Side-chain edits in a minibinder against a death-on-curing family toxin

The site on this type II toxin-antitoxin system death-on-curing family toxin, from Candidatus Saccharibacteria, mixes helical leucines and valines with charged side chains and a glycine-rich loop. A binder has to cover the nonpolar surface without leaving polar groups cut off from both water and a partner. All structures and binding outcomes reported here were computed, and none was measured.

Target sequence: MIGLTLEQILQLHALVLVKDCGAGGVRDVGRLDAAVCAQTQVVFSEELYPDIFSKAAAVIRSVVADHPFVDGNKRTAILAGLTLLELNNYHFDAISGELEDFAVRIATDHLSIAEIADWLRAHVNEKELQ

Starting 86-residue minibinder: QGSKAEGAQRLMRLAAALFGPDSTVDGVDLRDFDPDDPRSQRFLRRIGERFASPAYGPVTRGYRDPSSAQAALTEFKRGFEALARK

Here is the predicted structure of the unmutated complex.
Amino acid sequence: MIGLTLEQILQLHALVLVKDCGAGGVRDVGRLDAAVCAQTQVVFSEELYPDIFSKAAAVIRSVVADHPFVDGNKRTAILAGLTLLELNNYHFDAISGELEDFAVRIATDHLSIAEIADWLRAHVNEKELQ
Amino acid sequence: QGSKAEGAQRLMRLAAALFGPDSTVDGVDLRDFDPDDPRSQRFLRRIGERFASPAYGPVTRGYRDPSSAQAALTEFKRGFEALARK
Repeated sequence: MIGLTLEQILQLHALVLVKDCGAGGVRDVGRLDAAVCAQTQVVFSEELYPDIFSKAAAVIRSVVADHPFVDGNKRTAILAGLTLLELNNYHFDAISGELEDFAVRIATDHLSIAEIADWLRAHVNEKELQ
Repeated sequence: QGSKAEGAQRLMRLAAALFGPDSTVDGVDLRDFDPDDPRSQRFLRRIGERFASPAYGPVTRGYRDPSSAQAALTEFKRGFEALARK
């Protein structure tokens, strides 16, 4: 498994803000670090999120829910989760518009890790068989 | 083995899908991103400069002097290129 680093998430956030012209910056470094650490979190000697889709879902939900950035949390969250999947050979190929709708649903409907992971599975191409 | 162009194009296609119909930034079409184009390199530099700005507070505080800021910008650009190599 190839994980995202704190620096990589900050790079993705900076990318989002070049387009959005929003206020830059990290509101809470601790919440951001917690989102990064979720990828490898262990409880009772077992990974809390053992598969790549649940890891991506954990990163996404953590950033959406905890708002570690001043602006661009939803877009950064989605981009981070999809980048994590891409690093692990899962290519996202969704039609435009579906990502924005999904990001809104996560926030408004309070989607669980399992629900987010299921959505991600349904919207990536299976490259693991390469 | 993927090329740097393929990795960078994958990331920019994700960003383009996220941004929707208007995915051009500074004359760079993120759907057809060429990391060797000078405009694309300036776009990547702007991302690095935002990363190194005071707005990122404690994470970037050690990069505010000239030598540290230059190093941070270099590492930020390389981080993007490292993702492209995957």

Each round edited the running best, initially the starting design. Residues belong to the binder unless marked as the target's.

Round 1 changed Leu11 to Gln and Leu18 to Gly in helix 1. Leu11 had touched target Leu12, and Leu18 target Arg75 and Ile78. The variant was predicted to bind far more weakly. It could not be placed reliably, plausibly because two nonpolar contacts were removed together.

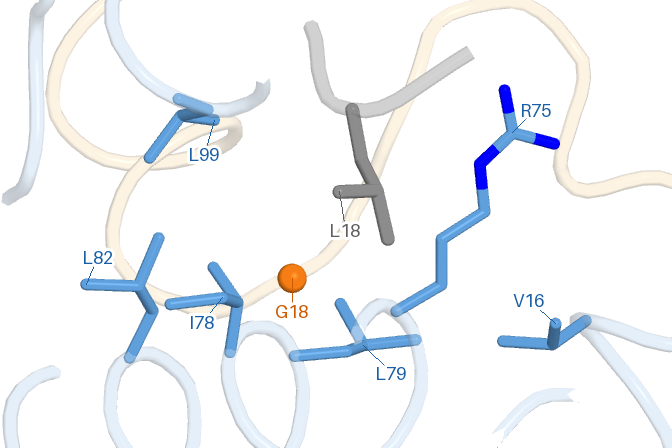
Leu18 to Gly, overlaid on the earlier pose, with the old side chain gray, the new residue orange, and target residues including Arg75 and Ile78 blue. Each close-up shows one of several predicted models, with close polar atoms joined by dashes; the discussion ignores those that don't recur across predictions.

Round 2 changed only Leu18 to Gln, beside target Arg75 and Ile78. Predicted binding weakened. Glutamine kept both neighbors, and Arg46 gained a hydrogen bond to the backbone of target Val18, so the likely cost was placing a polar amide in a largely nonpolar patch.

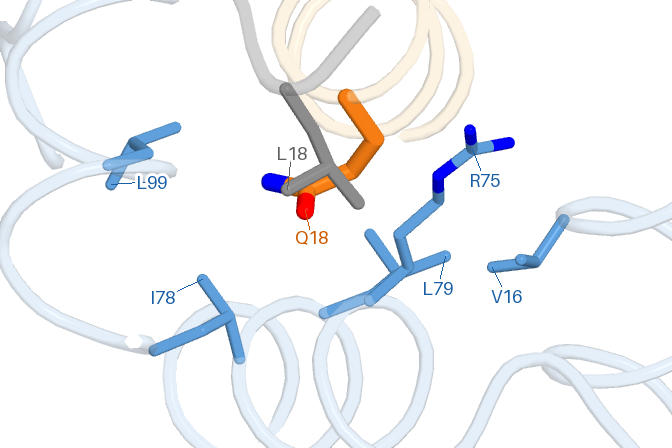
Leu18 to Gln with target Arg75, Ile78 and Leu79.

Round 3 combined Phe19 to Met in helix 1 with Ile47 to Asn and Arg50 to Phe in helix 2. Phe19 had contacted target Val16 and Lys19, and Ile47 target Ala14 and Leu15. Arg50 had touched target Leu17 and hydrogen-bonded to the backbone of target Gly22. This design was predicted to bind more weakly. No dependable pose emerged, though lost packing or the missing hydrogen-bond donor may have contributed.

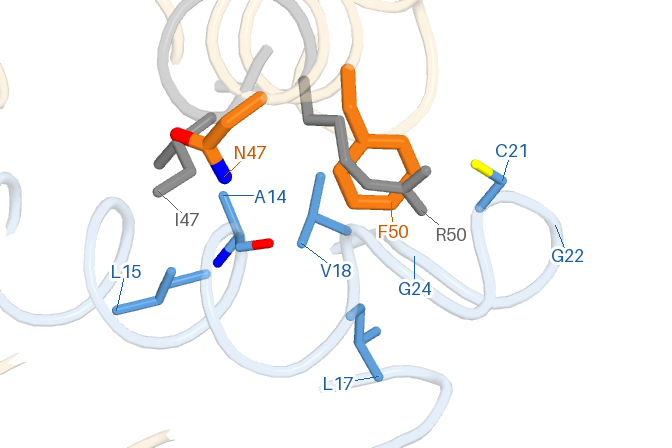
Arg50 to Phe and Ile47 to Asn with target Ala14, Leu15, Leu17 and Gly22.

Round 4 changed Phe19 to Glu, next to target Val16 and Lys19, and Phe80 to Leu in helix 4, next to target Gln11. Weaker binding was predicted. Glu19 formed a salt bridge with target Arg75 but approached the like charge of target Asp20, while Leu80 held no lasting contact. Repulsion or the loss of either ring could explain the result.

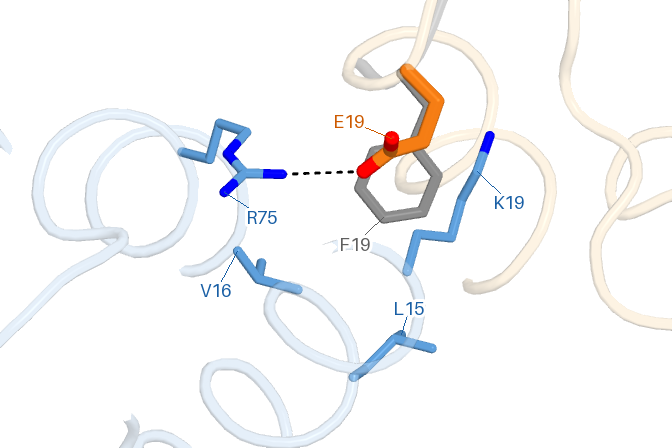
Phe19 to Glu with target Val16, Lys19 and Arg75.

Round 5 changed Phe51 to Leu in helix 2, where the ring had rested on target Leu10. The variant was predicted to bind more tightly and became the running best. Leucine reached target Leu10, Gln11 and Ala14, suggesting that its branched shape fitted this helix face better than a flat ring.

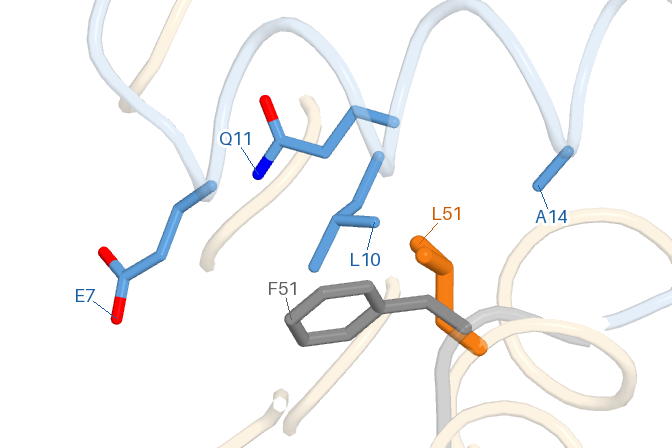
Phe51 to Leu with target Leu10, Gln11 and Ala14.

Round 6 combined Leu18 to Val, Phe19 to Glu and Phe80 to Leu. In the running best, Leu18 touched target Arg75, Ile78 and Leu99; Phe19 target Val16, Lys19 and Arg75; and Phe80 target Gln8, Gln11, Leu12 and Thr83. Modelled binding was weaker. Val18 met target Arg75, Ile78 and Leu79, Glu19 paired with target Arg75, and Leu80 only grazed the surface. The two edits shared with round 4 were the likelier cause.

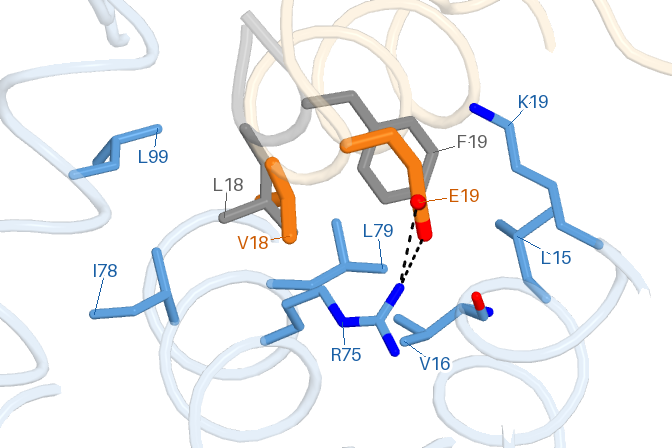
Leu18 to Val and Phe19 to Glu with target Val16, Lys19, Arg75 and Ile78.

Round 7 changed Val59 to Glu in helix 3 and Gly79 to Leu in helix 4. Val59 had touched target Leu10, Val26 and Val29, while the Gly79 backbone had hydrogen-bonded to target Gln8. The design was predicted to bind far more tightly, and both edits were carried forward. Leu79 packed against target Gln8, whereas Glu59 hardly reached target Val29. Leucine may have filled space and steadied its helix, although neither edit was tested alone.

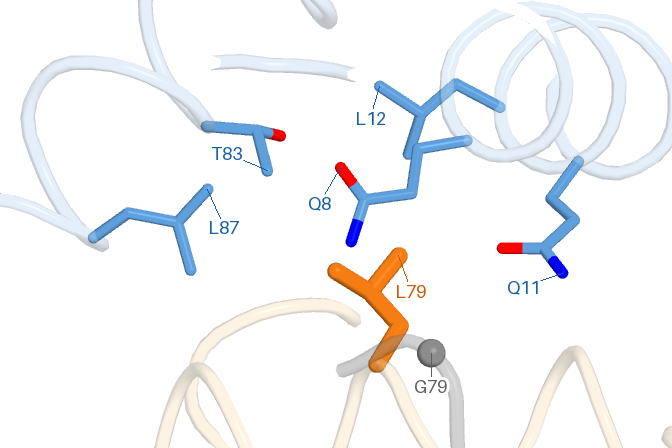
Gly79 to Leu with target Gln8, Gln11 and Leu87.

Round 8 changed Ala15 to Val, a helix 1 position against target Leu15. Predicted binding was about the same, and alanine stayed. Valine also reached target Leu79, so there appeared to be room for more bulk but little reward.

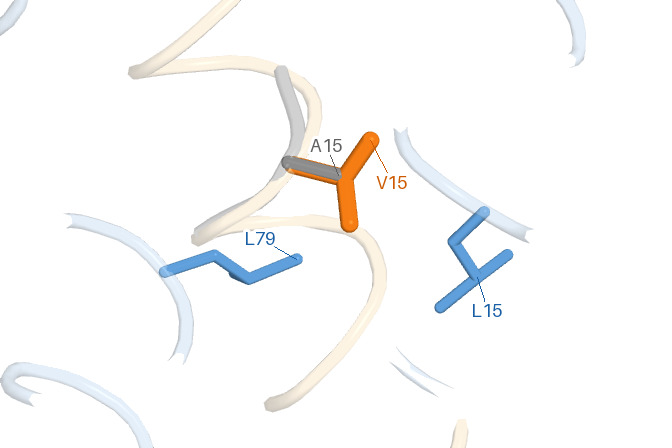
Ala15 to Val with target Leu15 and Leu79.

Round 9 combined Ile47 to Leu, Leu51 to Pro and, in the following loop, Ala55 to Val. Ile47 had touched target Leu15 and Val18; Leu51 target Leu10, Gln11 and Ala14; and Ala55 target Gly24. The variant was predicted to bind far more weakly. Leu47 stayed packed, but Pro51 and Val55 made only marginal contact, and Tyr56 lost its packing against target Leu10, His13 and Ala14. Proline may have distorted helix 2 and displaced the segment after it.

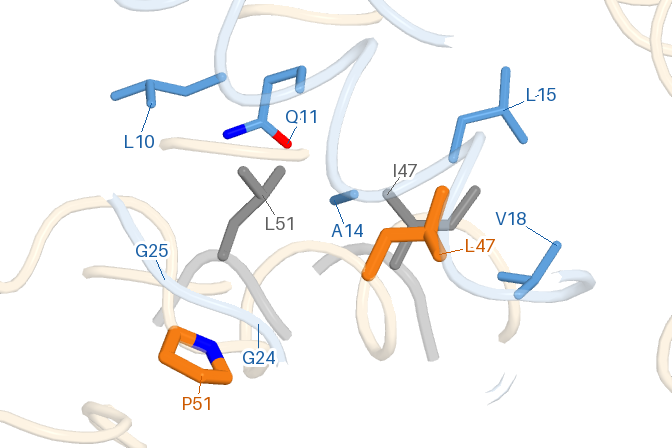
Ile47 to Leu and Leu51 to Pro with target Leu10, Ala14, Leu15 and Val18.

Round 10 changed Asp22 to Ala, at a loop position that had held target Lys19 through a salt bridge and a backbone hydrogen bond. Computed binding hardly moved, and the edit was not kept. Alanine only brushed the lysine, suggesting that those polar contacts were worth little in competition with water.

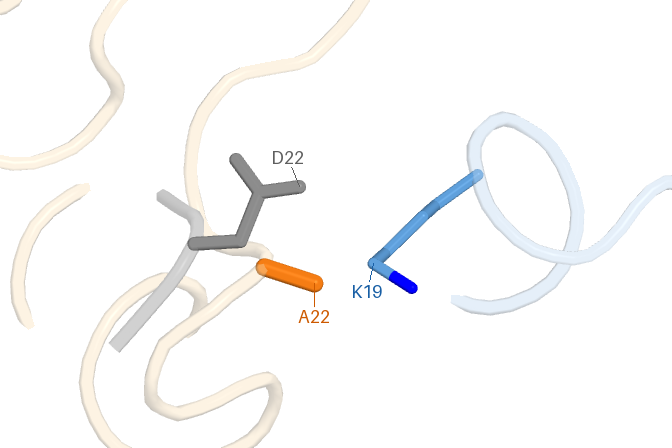
Asp22 to Ala with target Lys19.

Round 11 changed Glu59 to Ile, replacing a side chain that had scarcely touched target Val29. The variant was predicted to bind about as tightly, so glutamate remained. Isoleucine packed against target Leu10 and Val26, but this contact apparently added little.

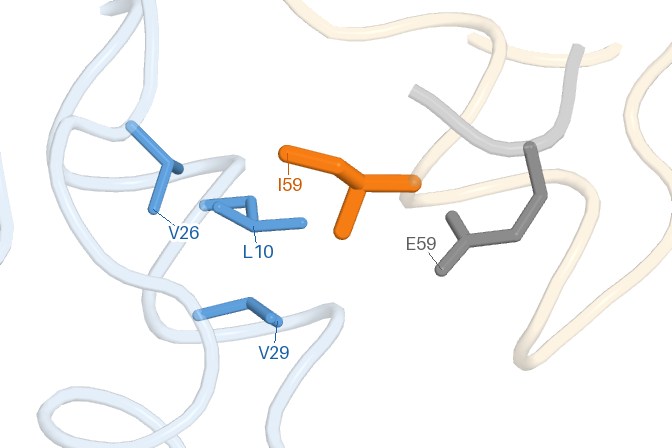
Glu59 to Ile with target Leu10, Val26 and Val29, the earlier binder overlaid on the new pose.

Round 12 combined Leu11 to Phe, Ile47 to Val and Ala55 to Leu. Leu11 had contacted target Leu12 and Leu15, Ile47 target Leu15 and Val18, and Ala55 target Gly24. Far weaker binding was predicted. Phe11 added target Leu79, Val47 traded target Val18 for target Ala14, and Leu55 kept its neighbor. Leu14, Ala15 and Leu18 each lost a contact, so the larger ring may have shifted helix 1, though its effect was not isolated.

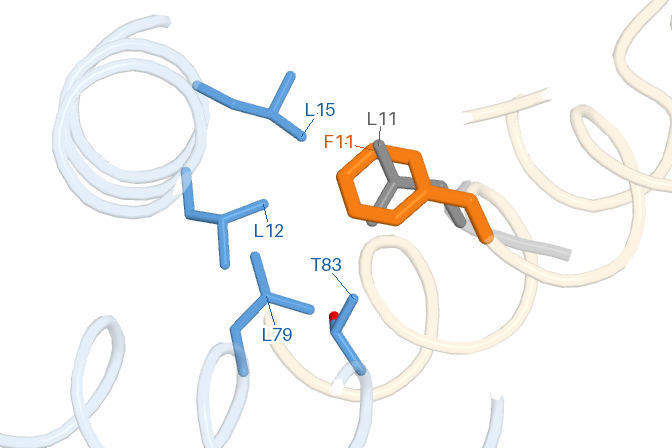
Leu11 to Phe with target Leu12, Leu15 and Leu79.

Round 13 changed Arg10 to Gln in helix 1, near the like charge of target Lys127, and Glu59 to Tyr, at the fringe of target Val29. Predicted binding was essentially unchanged, and neither edit was retained. Gln10 hydrogen-bonded to target Glu86, and Tyr59 lay against target Val26 and Val29. Both positions seemed permissive, unless opposing effects cancelled.

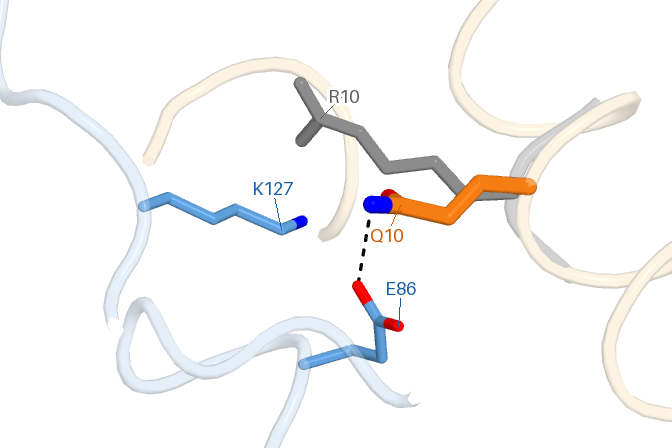
Arg10 to Gln with target Glu86 and Lys127.

Round 14 changed Arg50 to Glu, reversing a charge beside target Ala14 and Leu17. The design was predicted to bind comparably, leaving the running best in place. Glutamate touched target Ala14 and Val18, and the positive charge appeared dispensable.

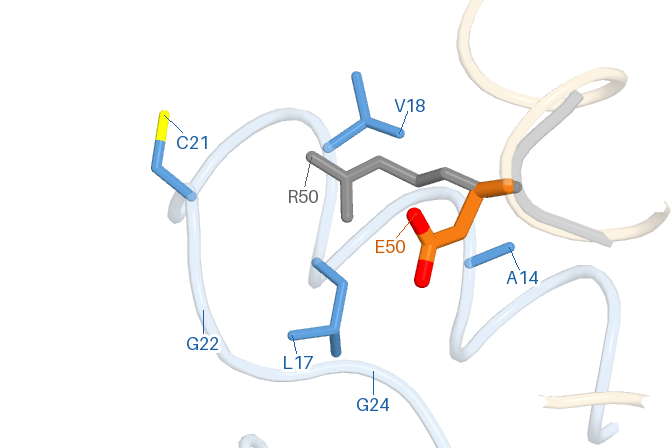
Arg50 to Glu with target Ala14, Leu17 and Val18.

Round 15 combined Arg46 to Tyr in helix 2, Ala55 to Asn, and Glu75 to Thr in helix 4. Arg46 had grazed target Val18, Ala55 had rested on target Gly24, and Glu75 had made a backbone hydrogen bond to target Gln11. The variant was predicted to bind more weakly. Tyr46 packed against target Val18, Asn55 bonded backbone to backbone with target Val26, and Thr75 added a hydrogen bond to target Glu7. These contacts did not explain the decline.

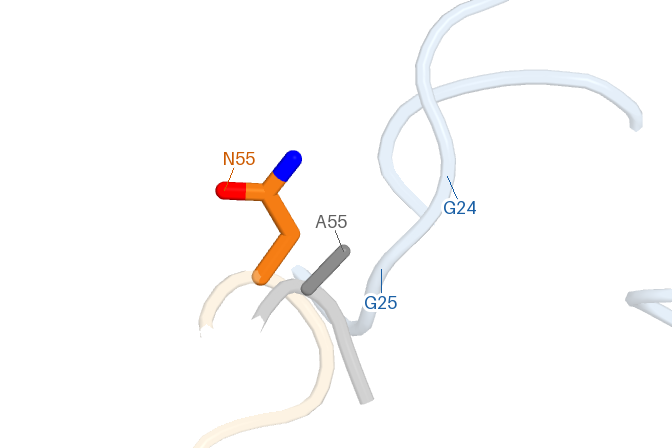
Ala55 to Asn with target Gly24 and Gly25.

Round 16 changed Phe43 to Val in helix 2, against target Leu15 and Val18, and the binder's Leu79 to Ile, against target Gln8. Modelled binding stayed level, and neither edit was kept. Val43 only skimmed target Val18, while Ile79 touched target Gln8 and Gln11. Either both edits were tolerated or a gain offset a loss.

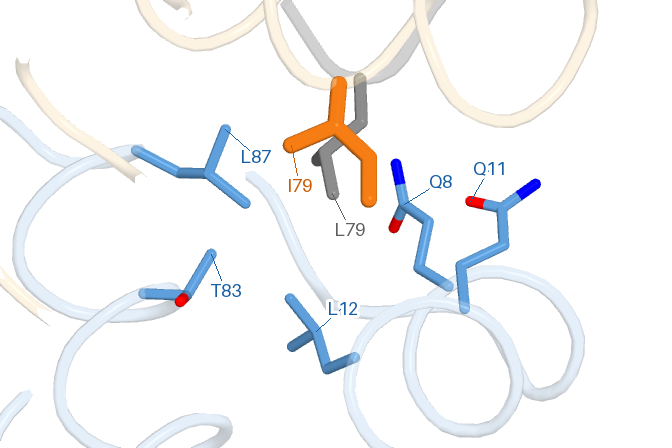
Binder Leu79 to Ile with target Gln8, Gln11 and Leu87.

Round 17 combined Leu18 to Val with two loop edits, Thr24 to Trp and Lys86 to Gln. Leu18 had touched target Arg75, Ile78 and Leu99, Thr24 had brushed target Lys19, and Lys86 had lain against target Lys127. The design was predicted to bind more tightly and became the running best. Val18 met target Arg75, Ile78 and Leu79, Trp24 made a backbone hydrogen bond to target Lys19, and Gln86 contacted target Ile2 and Leu87. The new contacts or relief of repulsion between lysines may have helped, but no single edit could be credited.

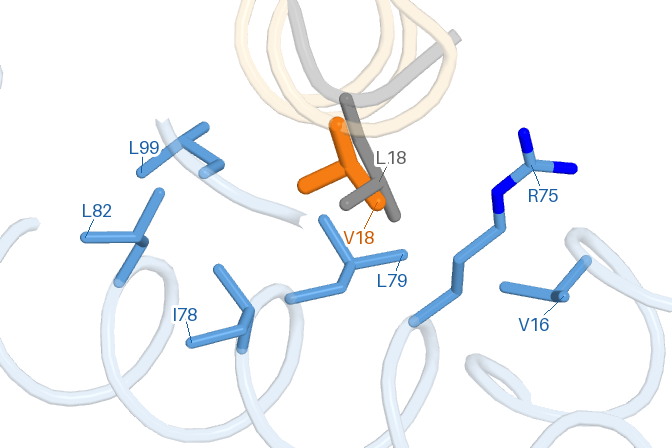
Leu18 to Val with target Arg75, Ile78 and Leu79.

Round 18 changed Arg50 to Val. Arginine had touched target Ala14, Leu17 and Val18 and hydrogen-bonded to the backbones of target Gly22 and Gly24. No clear change in binding was predicted, and arginine stayed. Valine kept only target Ala14, suggesting that the bonds to the glycine-rich loop brought little net benefit.

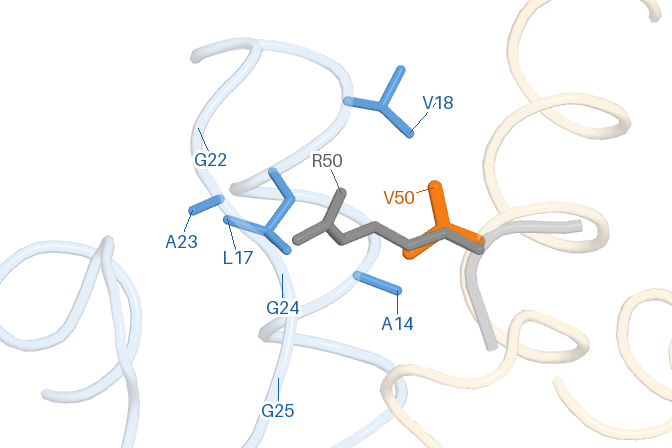
Arg50 to Val with target Ala14, Leu17, Gly22 and Gly24.

Round 19 changed Tyr63 to Ala, in a loop against target Leu6, Val29 and Asp33. The variant was predicted to bind about as tightly and was not carried forward. Alanine made no persistent contact, so this patch was probably peripheral.

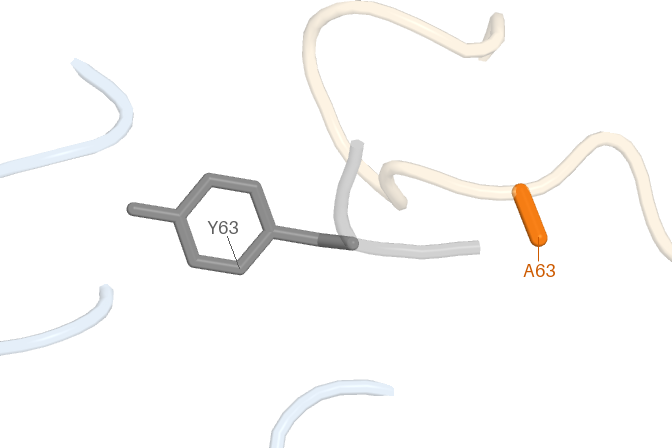
Tyr63 to Ala, with the earlier binder overlaid on the new pose and no target residue near enough to draw.

The best design overall came from round 17 and was predicted to bind far more tightly than the start. It carried Leu18 to Val, Thr24 to Trp, Phe51 to Leu, Val59 to Glu, Gly79 to Leu and Lys86 to Gln, and its interface was modelled with confidence.

Final sequence: QGSKAEGAQRLMRLAAAVFGPDSWVDGVDLRDFDPDDPRSQRFLRRIGERLASPAYGPETRGYRDPSSAQAALTEFKRLFEALARQ

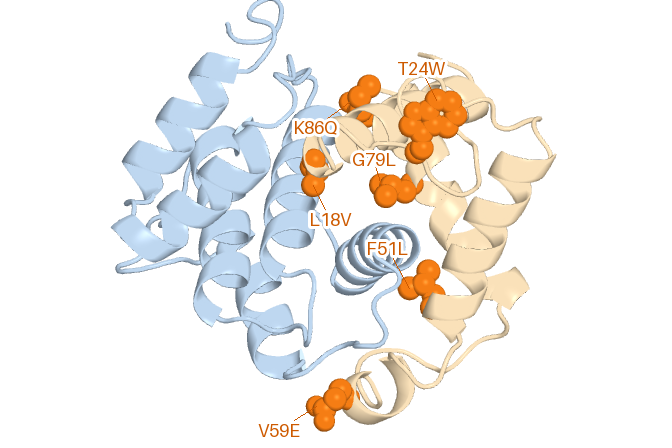
The final complex, with the target pale blue, the binder pale orange and side chains that differ from the start as orange spheres.

The predictions favored closely fitted nonpolar side chains along the target helix spanning Gln8 to Lys19 and on the patch around target Ile78. Single edits supported leucine over phenylalanine at binder position 51 and leucine over glutamine at 18, where the best design had valine. Combined edits pointed, less certainly, to leucine or isoleucine at 79, leucine at 11, aromatic rings at 19 and 80, isoleucine at 47 and a small residue at 55. Tyr56, against target Leu10 and His13, looked important but was never edited.

Positions 10, 15, 22, 50, 59 and 63 tolerated the replacements tried, and extra contacts alone did not ensure tighter predicted binding. The predictions disfavored polar residues at 11, 18, 19 and 47, proline at 51, and added bulk at 11 or 55, although only the polar edit at 18 was tested by itself.